# Nanobody replacements against the RimM PRC barrel domain

The target is the PRC barrel domain of ribosome maturation factor RimM from Aliarcobacter butzleri.

Target sequence: KNEFFWFDLISCEVFENNLKLGTVKEIHRYPLNDYLEIITDSELVKKALPKNFLIPHIFDKFILNIDIENKRIDVINSFDI

Starting nanobody, numbered sequentially along the chain: QVQLVESGGGLVQAGDSLRLSCAASGRTSSLYAVAWFRQAPGKEREFVAAINWRSGRTYYADSVRGRFTISKDNAKNTVNLRMNSLKSEDTAIYYCAAREIYVPGGYGVEELYDYWGQGTQVTVSS

Computed backbone of the complex, before any changes:
Amino acid sequence: KNEFFWFDLISCEVFENNLKLGTVKEIHRYPLNDYLEIITDSELVKKALPKNFLIPHIFDKFILNIDIENKRIDVINSFDI
Amino acid sequence: QVQLVESGGGLVQAGDSLRLSCAASGRTSSLYAVAWFRQAPGKEREFVAAINWRSGRTYYADSVRGRFTISKDNAKNTVNLRMNSLKSEDTAIYYCAAREIYVPGGYGVEELYDYWGQGTQVTVSS
């Protein structure tokens, strides 16, 4: 099944290039876009990255793949610190 | 929370320079980004420039790149917008805005900014 509800995304682990960025805490729905709120992985926070951040829910620009069965989301373009 | 106050607006001639300042007060350590937006009469508010509050990295709209410079004065908790080679098209109310959360590609996205100043008018006559 390729269809899912936004609440199915909560608790999914988020990765970019095999690096775990964190876990989805919540979905924020704004007029222009929806955003995934990520609680940043503790190892990245130790490297001075923010404790949480948002990823725009835009396929091909930020979201590459969502795998609900394995609770995994693959992203790109996540940080431009 | 955070309060933002703009200053430095005025009436200038095309080709002139002008410097806007945005004074931030309150819990400024929680900020992630500060940006300038502007709204010309009859138009929607548009992104001008942003600065990452922590790193100092800067971002610009294409229409102002090369002419405007955004910078931060850490000692004064101010963000400045130096506007060179002003054109009549730059006439607008300029707003300072700030946000606390990081969003990739979000520096120019108005809906992500939580704090807004009252605006300062810039008028460029030909």

All structures and binding outcomes here are computed predictions, not measurements.

## Mutant 1: L112I

L112I, in CDR3, is predicted to be harmless, with no clear gain over the starting design. Isoleucine lies against target Tyr30 and Tyr35 just as leucine does, suggesting that either aliphatic shape suits these rings. Binder Arg57 also gains a salt bridge to target Asp80, but the starting design remains the reference.

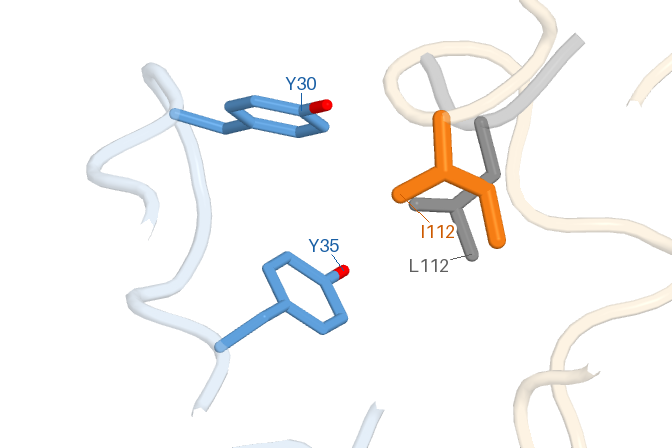
L112I beside target Tyr30 and Tyr35, with the old side chain gray, the new one orange and target residues blue. Dashes in these pictures mark polar contacts in a single prediction; only those that persist from model to model count as bonds in the text.

## Mutant 2: I101W

I101W, also in CDR3, is favored by the calculation. Isoleucine touches target Phe53 and Leu54; tryptophan keeps these and extends to His28, Glu37 and Asn52, so its broad ring probably covers strand surface that was left open. Elsewhere, binder Gly105 gains a backbone hydrogen bond to target Asp80, while binder Tyr32 leaves target Pro50. This mutant becomes the reference.

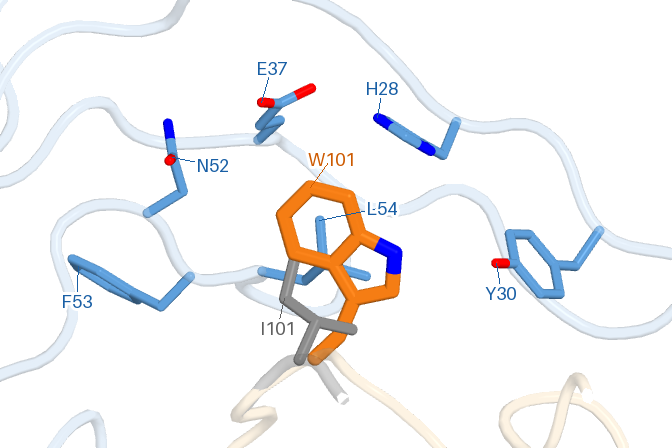
I101W with target His28, Tyr30, Glu37, Asn52, Phe53 and Leu54.

## Mutant 3: G105L

G105L leaves the modelled interaction about as strong as before. This CDR3 position bonds to target Asp80 through its backbone, which leucine can also do. Binder Tyr107 gains hydrogen bonds to target Asn33 and Tyr35, and binder Tyr102 meets target Pro50, but binder Trp101 loses target His28, Asn52 and Phe53. The gains and losses may cancel, and the reference keeps glycine.

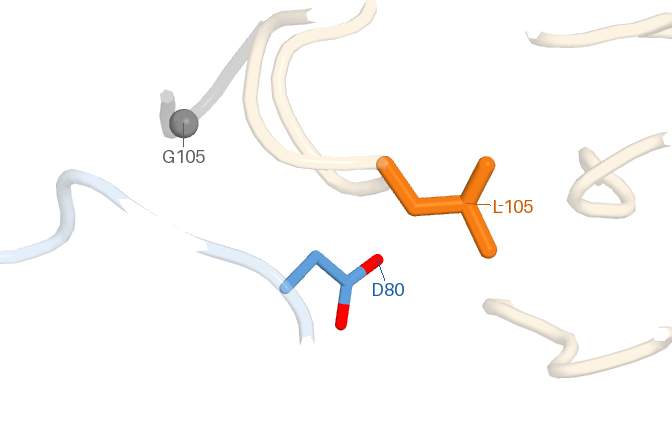
G105L near target Asp80, with the old binder laid onto the new pose.

## Mutant 4: Y59N

Y59N, in CDR2, outperforms the reference in silico. The tyrosine only grazes target Asp80, and asparagine has no lasting contact, so little is given up. Over in CDR3, Glu111 gains a hydrogen bond to target Asn33 and packing against target Tyr35. The benefit may be indirect, since the local contacts do not explain it. Asn59 joins Trp101 in the new reference.

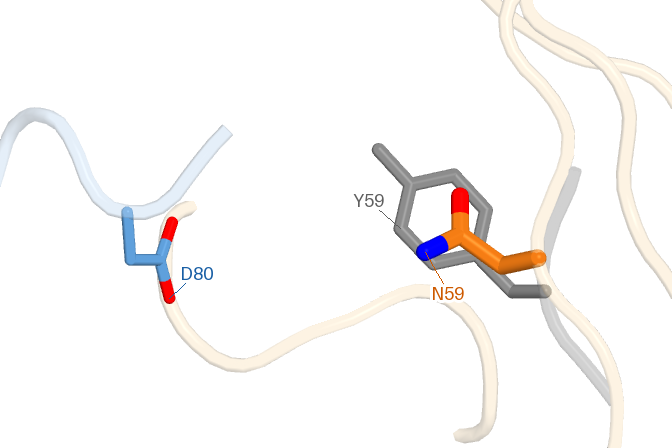
Y59N near target Asp80.

## Mutant 5: P104G

P104G is predicted to be very harmful. In the reference, this CDR3 proline rests against target Pro56, Phe62 and Ser78; with glycine, the binder cannot be placed reliably. Glycine removes both a nonpolar ring and a restraint on the backbone, and either loss could unsettle the loop. Proline stays.

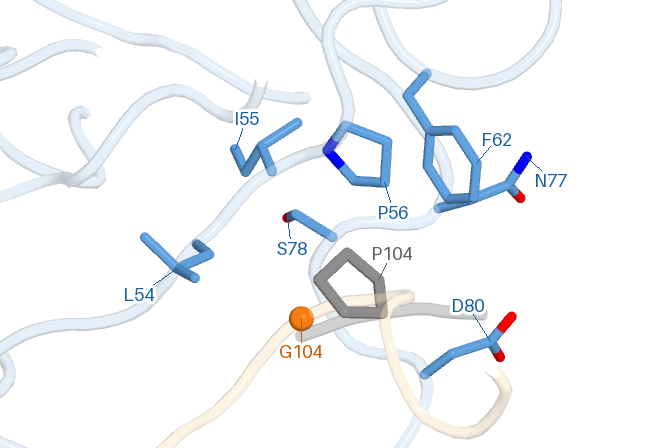
P104G with target Leu54, Ile55, Pro56, Phe62, Asn77, Ser78 and Asp80.

## Mutant 6: G105R

With G105R, the modelled interaction gets weaker. Arginine reaches target Phe62 and Asn77 and hydrogen-bonds to the latter, but the backbone bond from glycine to target Asp80 disappears. The new side-chain contacts apparently fail to repay the disturbance to the loop, and the replacement is dropped.

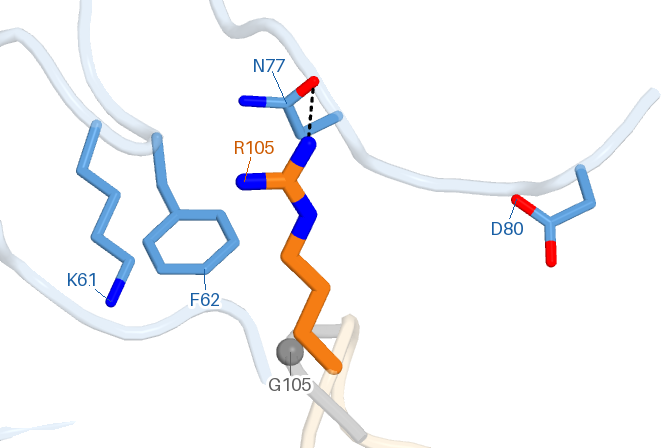
G105R with target Lys61, Phe62, Asn77 and Asp80.

## Mutant 7: E111N + L112F

E111N + L112F is strongly disfavored by the calculation, which finds no dependable binding arrangement. In the reference CDR3, Glu111 lies along target Tyr30, Leu32 and Tyr35, and hydrogen-bonds to the Leu32 and Asn33 backbone and the Asn33 and Tyr35 side chains. Binder Leu112 also touches target Tyr35. The shorter, neutral asparagine may fail to sustain this network, or phenylalanine may crowd it. The effects cannot be separated, and neither replacement is kept.

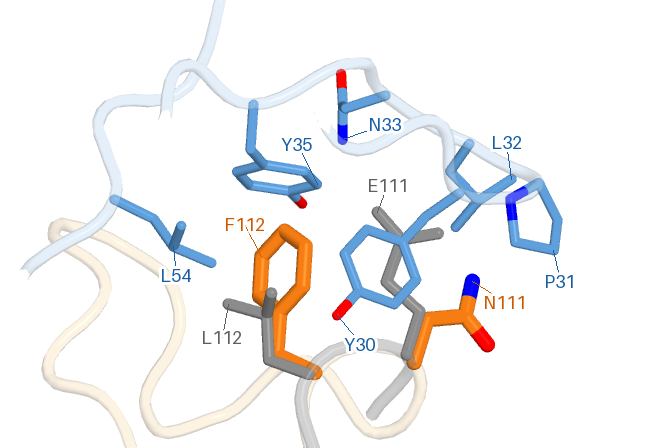
E111N + L112F laid onto the earlier design's pose, with target Tyr30, Pro31, Leu32, Asn33, Tyr35 and Leu54.

## Mutant 8: Y102F + V103T

Y102F + V103T is expected to be a much weaker binder, and its position on the target is uncertain. In the reference CDR3, Tyr102 touches target Phe53 and Ile81, pairs backbone to backbone with Leu54, and hydrogen-bonds to Asp80 and the Ser78 backbone. Binder Val103 sits against target Tyr35, Leu54 and Pro56. Phenylalanine removes a hydroxyl, while threonine brings one into a largely nonpolar patch. Either could be responsible, and both are discarded.

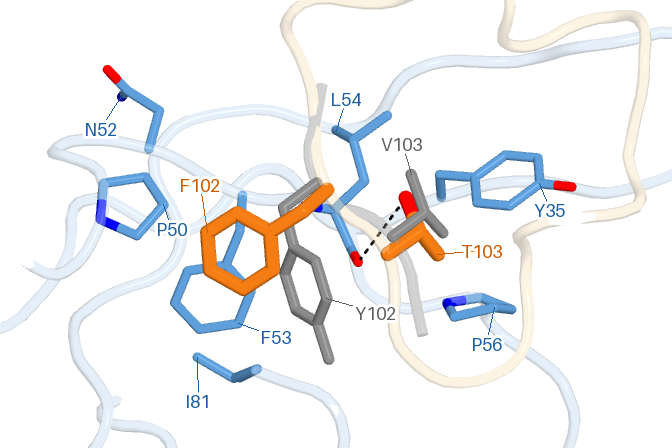
Y102F + V103T with target Tyr35, Pro50, Asn52, Phe53, Leu54, Pro56 and Ile81.

## Mutant 9: R54Y + Y102A

R54Y + Y102A is predicted to be helpful. Binder position 54, in CDR2, has no persistent target contact with either residue. At 102, alanine gives up the tyrosine's links to target Phe53, Ser78 and Asp80, but keeps the backbone pairing with Leu54 and touches Pro50 and Ile81.

Binder Tyr32 and Pro104 now also meet target Ile81, and binder Gly105 pairs with the Asp80 backbone. Removing the ring may let the end of the target chain settle against the binder, though this mutant alone cannot apportion the credit. Both replacements enter the reference.

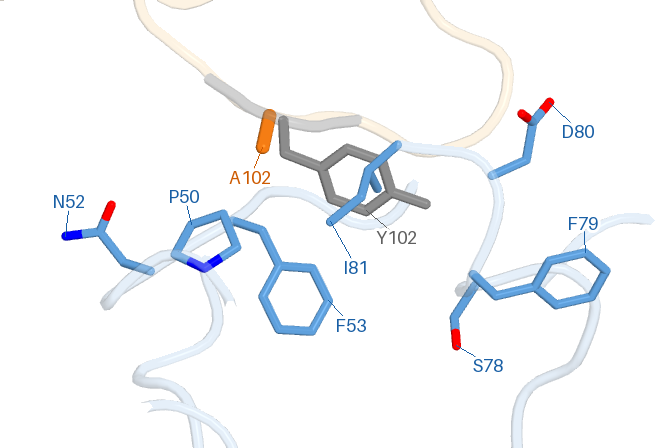
Y102A with target Pro50, Asn52, Phe53, Ser78, Phe79, Asp80 and Ile81.

## Mutant 10: V103A

V103A underperforms badly in silico, leaving no trustworthy model of the complex. Valine fits against target Tyr35, Leu54 and Pro56, and alanine is probably too small to fill that space. Together with the threonine-containing mutant, this suggests a need for both bulk and nonpolar character. Valine is retained.

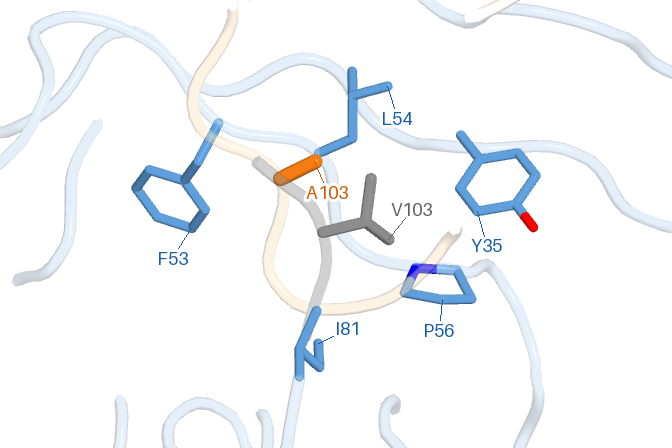
V103A with target Tyr35, Phe53, Leu54, Pro56 and Ile81.

## Mutant 11: G105L

G105L, now in the reference carrying Ala102, is disfavored by the calculation. Leucine preserves the backbone pairing with target Asp80 and adds contact with Phe62, but binder Trp101 loses target Asn52. The same replacement was neutral earlier, so room for a side chain here seems to depend on the rest of the binder. Glycine stays.

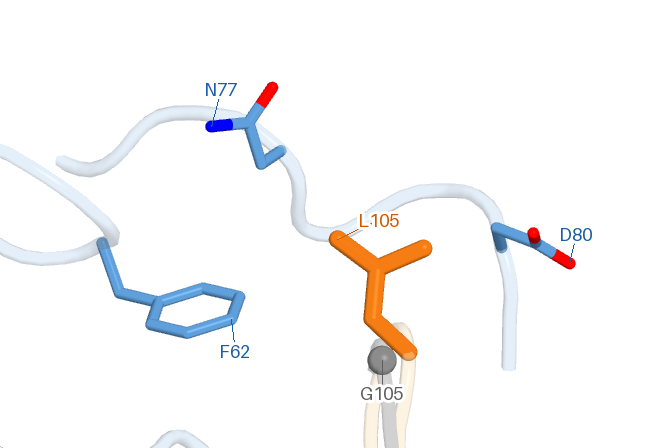
G105L with target Phe62, Asn77 and Asp80.

## Mutant 12: A102L

The modelled interaction gets much weaker with A102L. Like alanine, leucine touches target Pro50 and Ile81 and pairs with the Leu54 backbone, so the contacts do not account for the drop. The branched side chain may fit poorly between the same neighbors. The reference is unchanged.

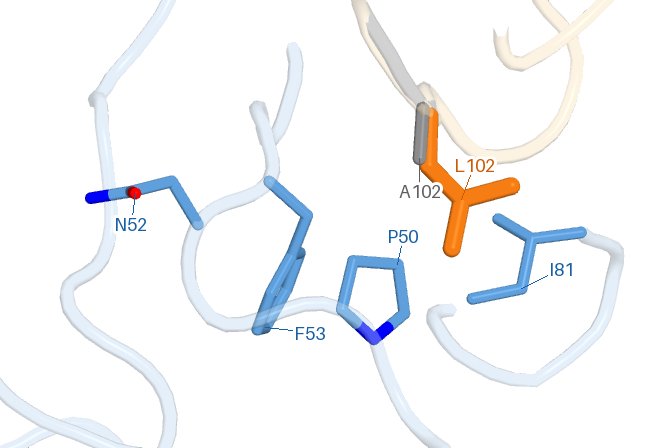
A102L with target Pro50, Asn52, Phe53 and Ile81.

## Mutant 13: G106D

G106D is predicted to do substantial harm. Neither residue at this CDR3 position holds a contact with the target. Yet binder Tyr32 and Ala102 lose target Ile81, Ala102 meets target Phe53 instead, and binder Trp101 loses target Asn52. The loop may need glycine's flexibility, or the new charge may be unwelcome near the acidic end of the target. Aspartate is not adopted.

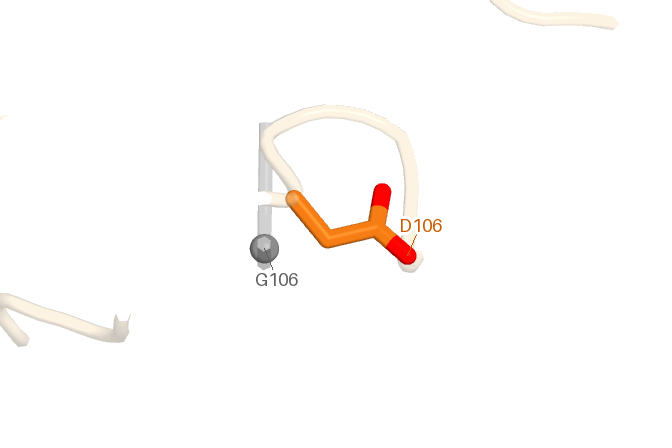
G106D, with no target residue close enough to be drawn.

## Mutant 14: W101I

Restoring isoleucine with W101I gives what is expected to be a far weaker binder. Tryptophan covers target Glu37, Asn52, Phe53 and Leu54, whereas isoleucine ends up on His28 and Tyr30 as the binder shifts. Binder Val103 moves onto target Glu37, Asn52 and Phe53. Binder Ala102 loses target Pro50 and the Leu54 backbone pairing, and binder Tyr32 loses target Ile81. The large ring appears to hold the loop in register, and it remains in the reference.

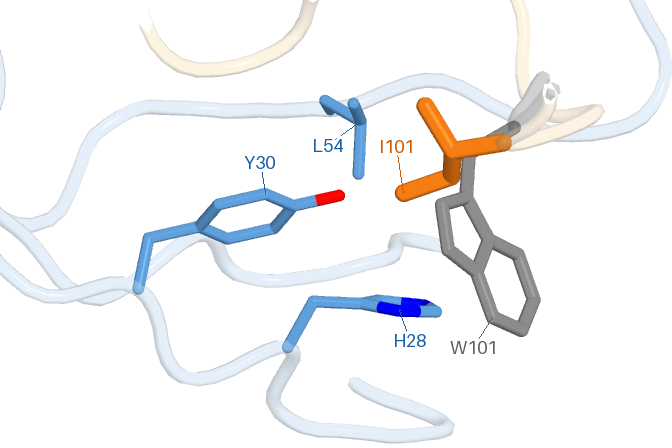
W101I with target His28, Tyr30 and Leu54, the old binder laid onto the new pose.

## Mutant 15: R99S

R99S, at the start of CDR3, is heavily disfavored by the calculation. Neither arginine nor serine steadily touches the target. Even so, binder Tyr32 and Ala102 lose target Ile81, and binder Trp101 loses target Asn52. New contacts form between binder Ala102 and target Phe53, and between binder Pro104 and target Ile55. Arginine may support the loop's shape from within the nanobody, and it is kept.

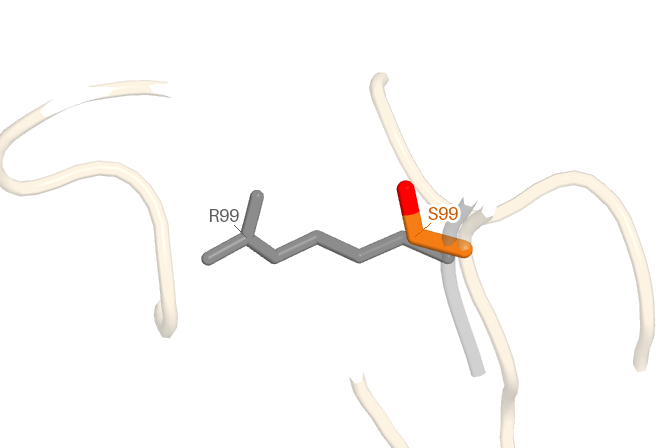
R99S, with no target residue near enough to be drawn.

## Mutant 16: A102L + G106D

A102L + G106D underperforms by a wide margin in silico, as each replacement does alone. Binder Leu102 keeps target Pro50 and the Leu54 backbone pairing but trades Ile81 for Phe53 and Phe79; binder Asp106 finds no stable partner. Binder Tyr32 and Pro104 also lose target Ile81, and the backbone pairing of binder Gly105 with target Asp80 breaks. Losing hold of the target's tail plausibly contributes, and the pair is dropped.

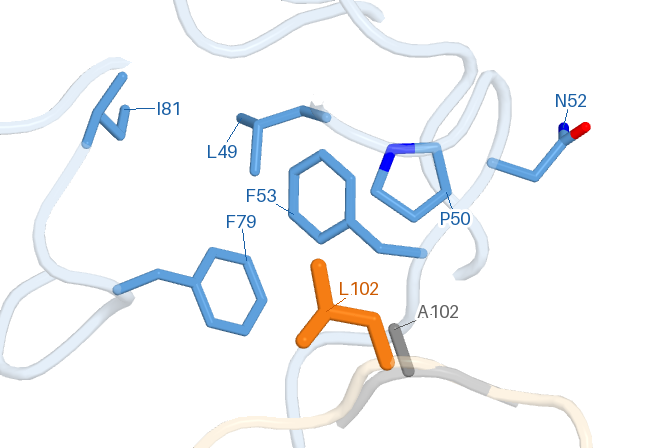
A102L with target Leu49, Pro50, Asn52, Phe53, Phe79 and Ile81.

## Mutant 17: G105L + G106D

G105L + G106D is predicted to be harmful, though less so than G106D alone. Binder Leu105 keeps the backbone pairing with target Asp80, and binder Asp106 just brushes target Phe62. Binder Trp101, Ala102 and Val103 lose target Asn52, Ile81 and Tyr35, respectively. New contacts, including a hydrogen bond from binder Tyr107 to target Asn33, may offset part of the damage. Both glycines stay.

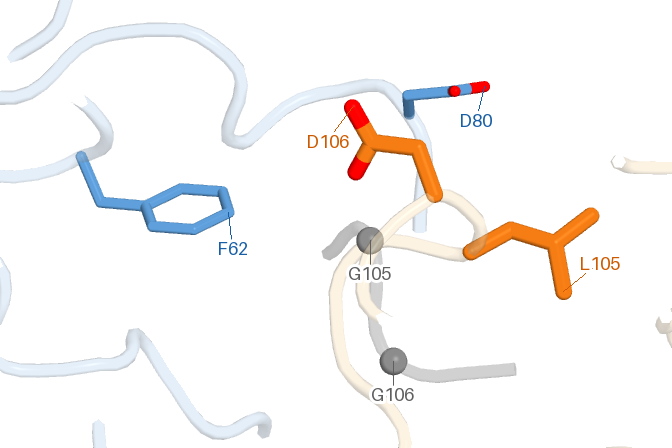
G105L + G106D with target Phe62 and Asp80.

## Mutant 18: V103A + L112A

With V103A + L112A, the modelled interaction weakens sharply and no reliable placement emerges. In the reference, binder Val103 touches target Tyr35, Leu54 and Pro56, and binder Leu112 touches target Tyr30 and Tyr35, so both replacements strip packing from Tyr35. V103A already has this effect alone, which leaves the cost of L112A unknown. Neither is carried forward.

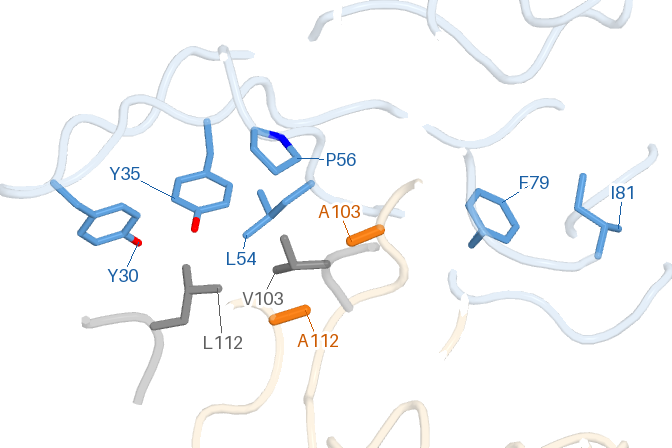
V103A + L112A with target Tyr30, Tyr35, Leu54, Pro56, Phe79 and Ile81.

## Mutant 19: A102Y

Restoring tyrosine with A102Y is expected to give a weaker binder. It keeps the backbone pairing with target Leu54, exchanges Pro50 and Ile81 for Phe53, Ser78 and Phe79, and hydrogen-bonds to the target backbone from Ser78 to Asp80. However, binder Pro104 loses target Ile81, which now meets binder Arg57, and binder Gly105 loses its pairing with target Asp80.

Since binder Tyr54 is still present, this comparison supports a benefit from Ala102 itself, and alanine stays. Tyrosine costs less than leucine, perhaps because its hydrogen bonds partly compensate for its bulk.

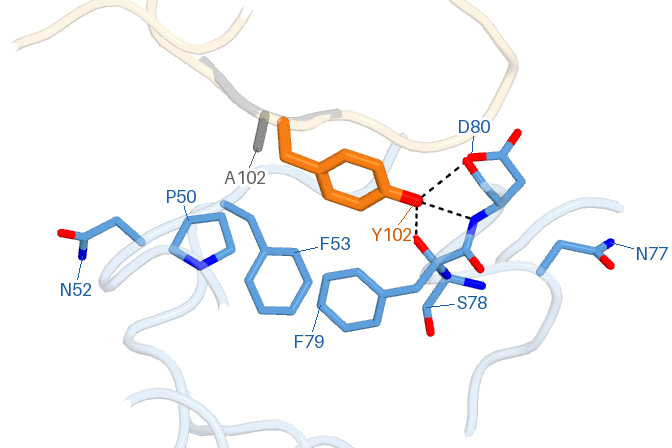
A102Y with target Pro50, Asn52, Phe53, Asn77, Ser78, Phe79 and Asp80.

## The resulting design

The best design overall is mutant 9, carrying R54Y + Y59N + I101W + Y102A. It is predicted to bind far better than the starting nanobody, with a confidently modelled interface.

Final sequence: QVQLVESGGGLVQAGDSLRLSCAASGRTSSLYAVAWFRQAPGKEREFVAAINWYSGRTNYADSVRGRFTISKDNAKNTVNLRMNSLKSEDTAIYYCAAREWAVPGGYGVEELYDYWGQGTQVTVSS

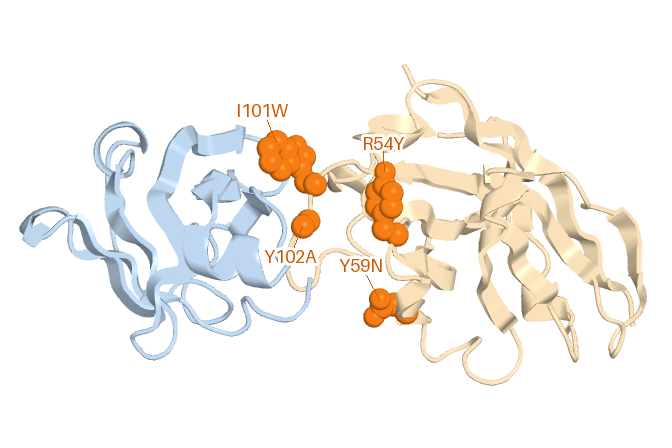
The final complex, with the target pale blue, the binder pale orange and side chains that differ from the start as orange spheres.

## What this target wants

The predictions favor an interface carried mainly by CDR3. They prefer a broad tryptophan at binder position 101, over target Glu37, Asn52, Phe53 and Leu54, and a small alanine at 102, paired with the target Leu54 backbone. Nonpolar valine at 103 and rigid proline at 104 cover the target patch formed by Tyr35, Leu54, Pro56 and Phe62.

On one flank, the favored design has binder Glu111 hydrogen-bonded around target Leu32, Asn33 and Tyr35, and an aliphatic residue at 112 against target Tyr30 and Tyr35, although Glu111 is never tested alone. On the other, binder Tyr32, Ala102, Pro104 and Tyr107 surround target Ile81, while binder Arg57 and Gly105 hold target Asp80.

Away from direct contact, the calculations favor Asn59, Arg99 and Gly106 in the binder; the contribution of its Tyr54 is unresolved. They advise against shrinking 101, 103 or 104, enlarging Ala102, and adding bulk or charge at glycines 105 and 106, even where doing so creates new contacts.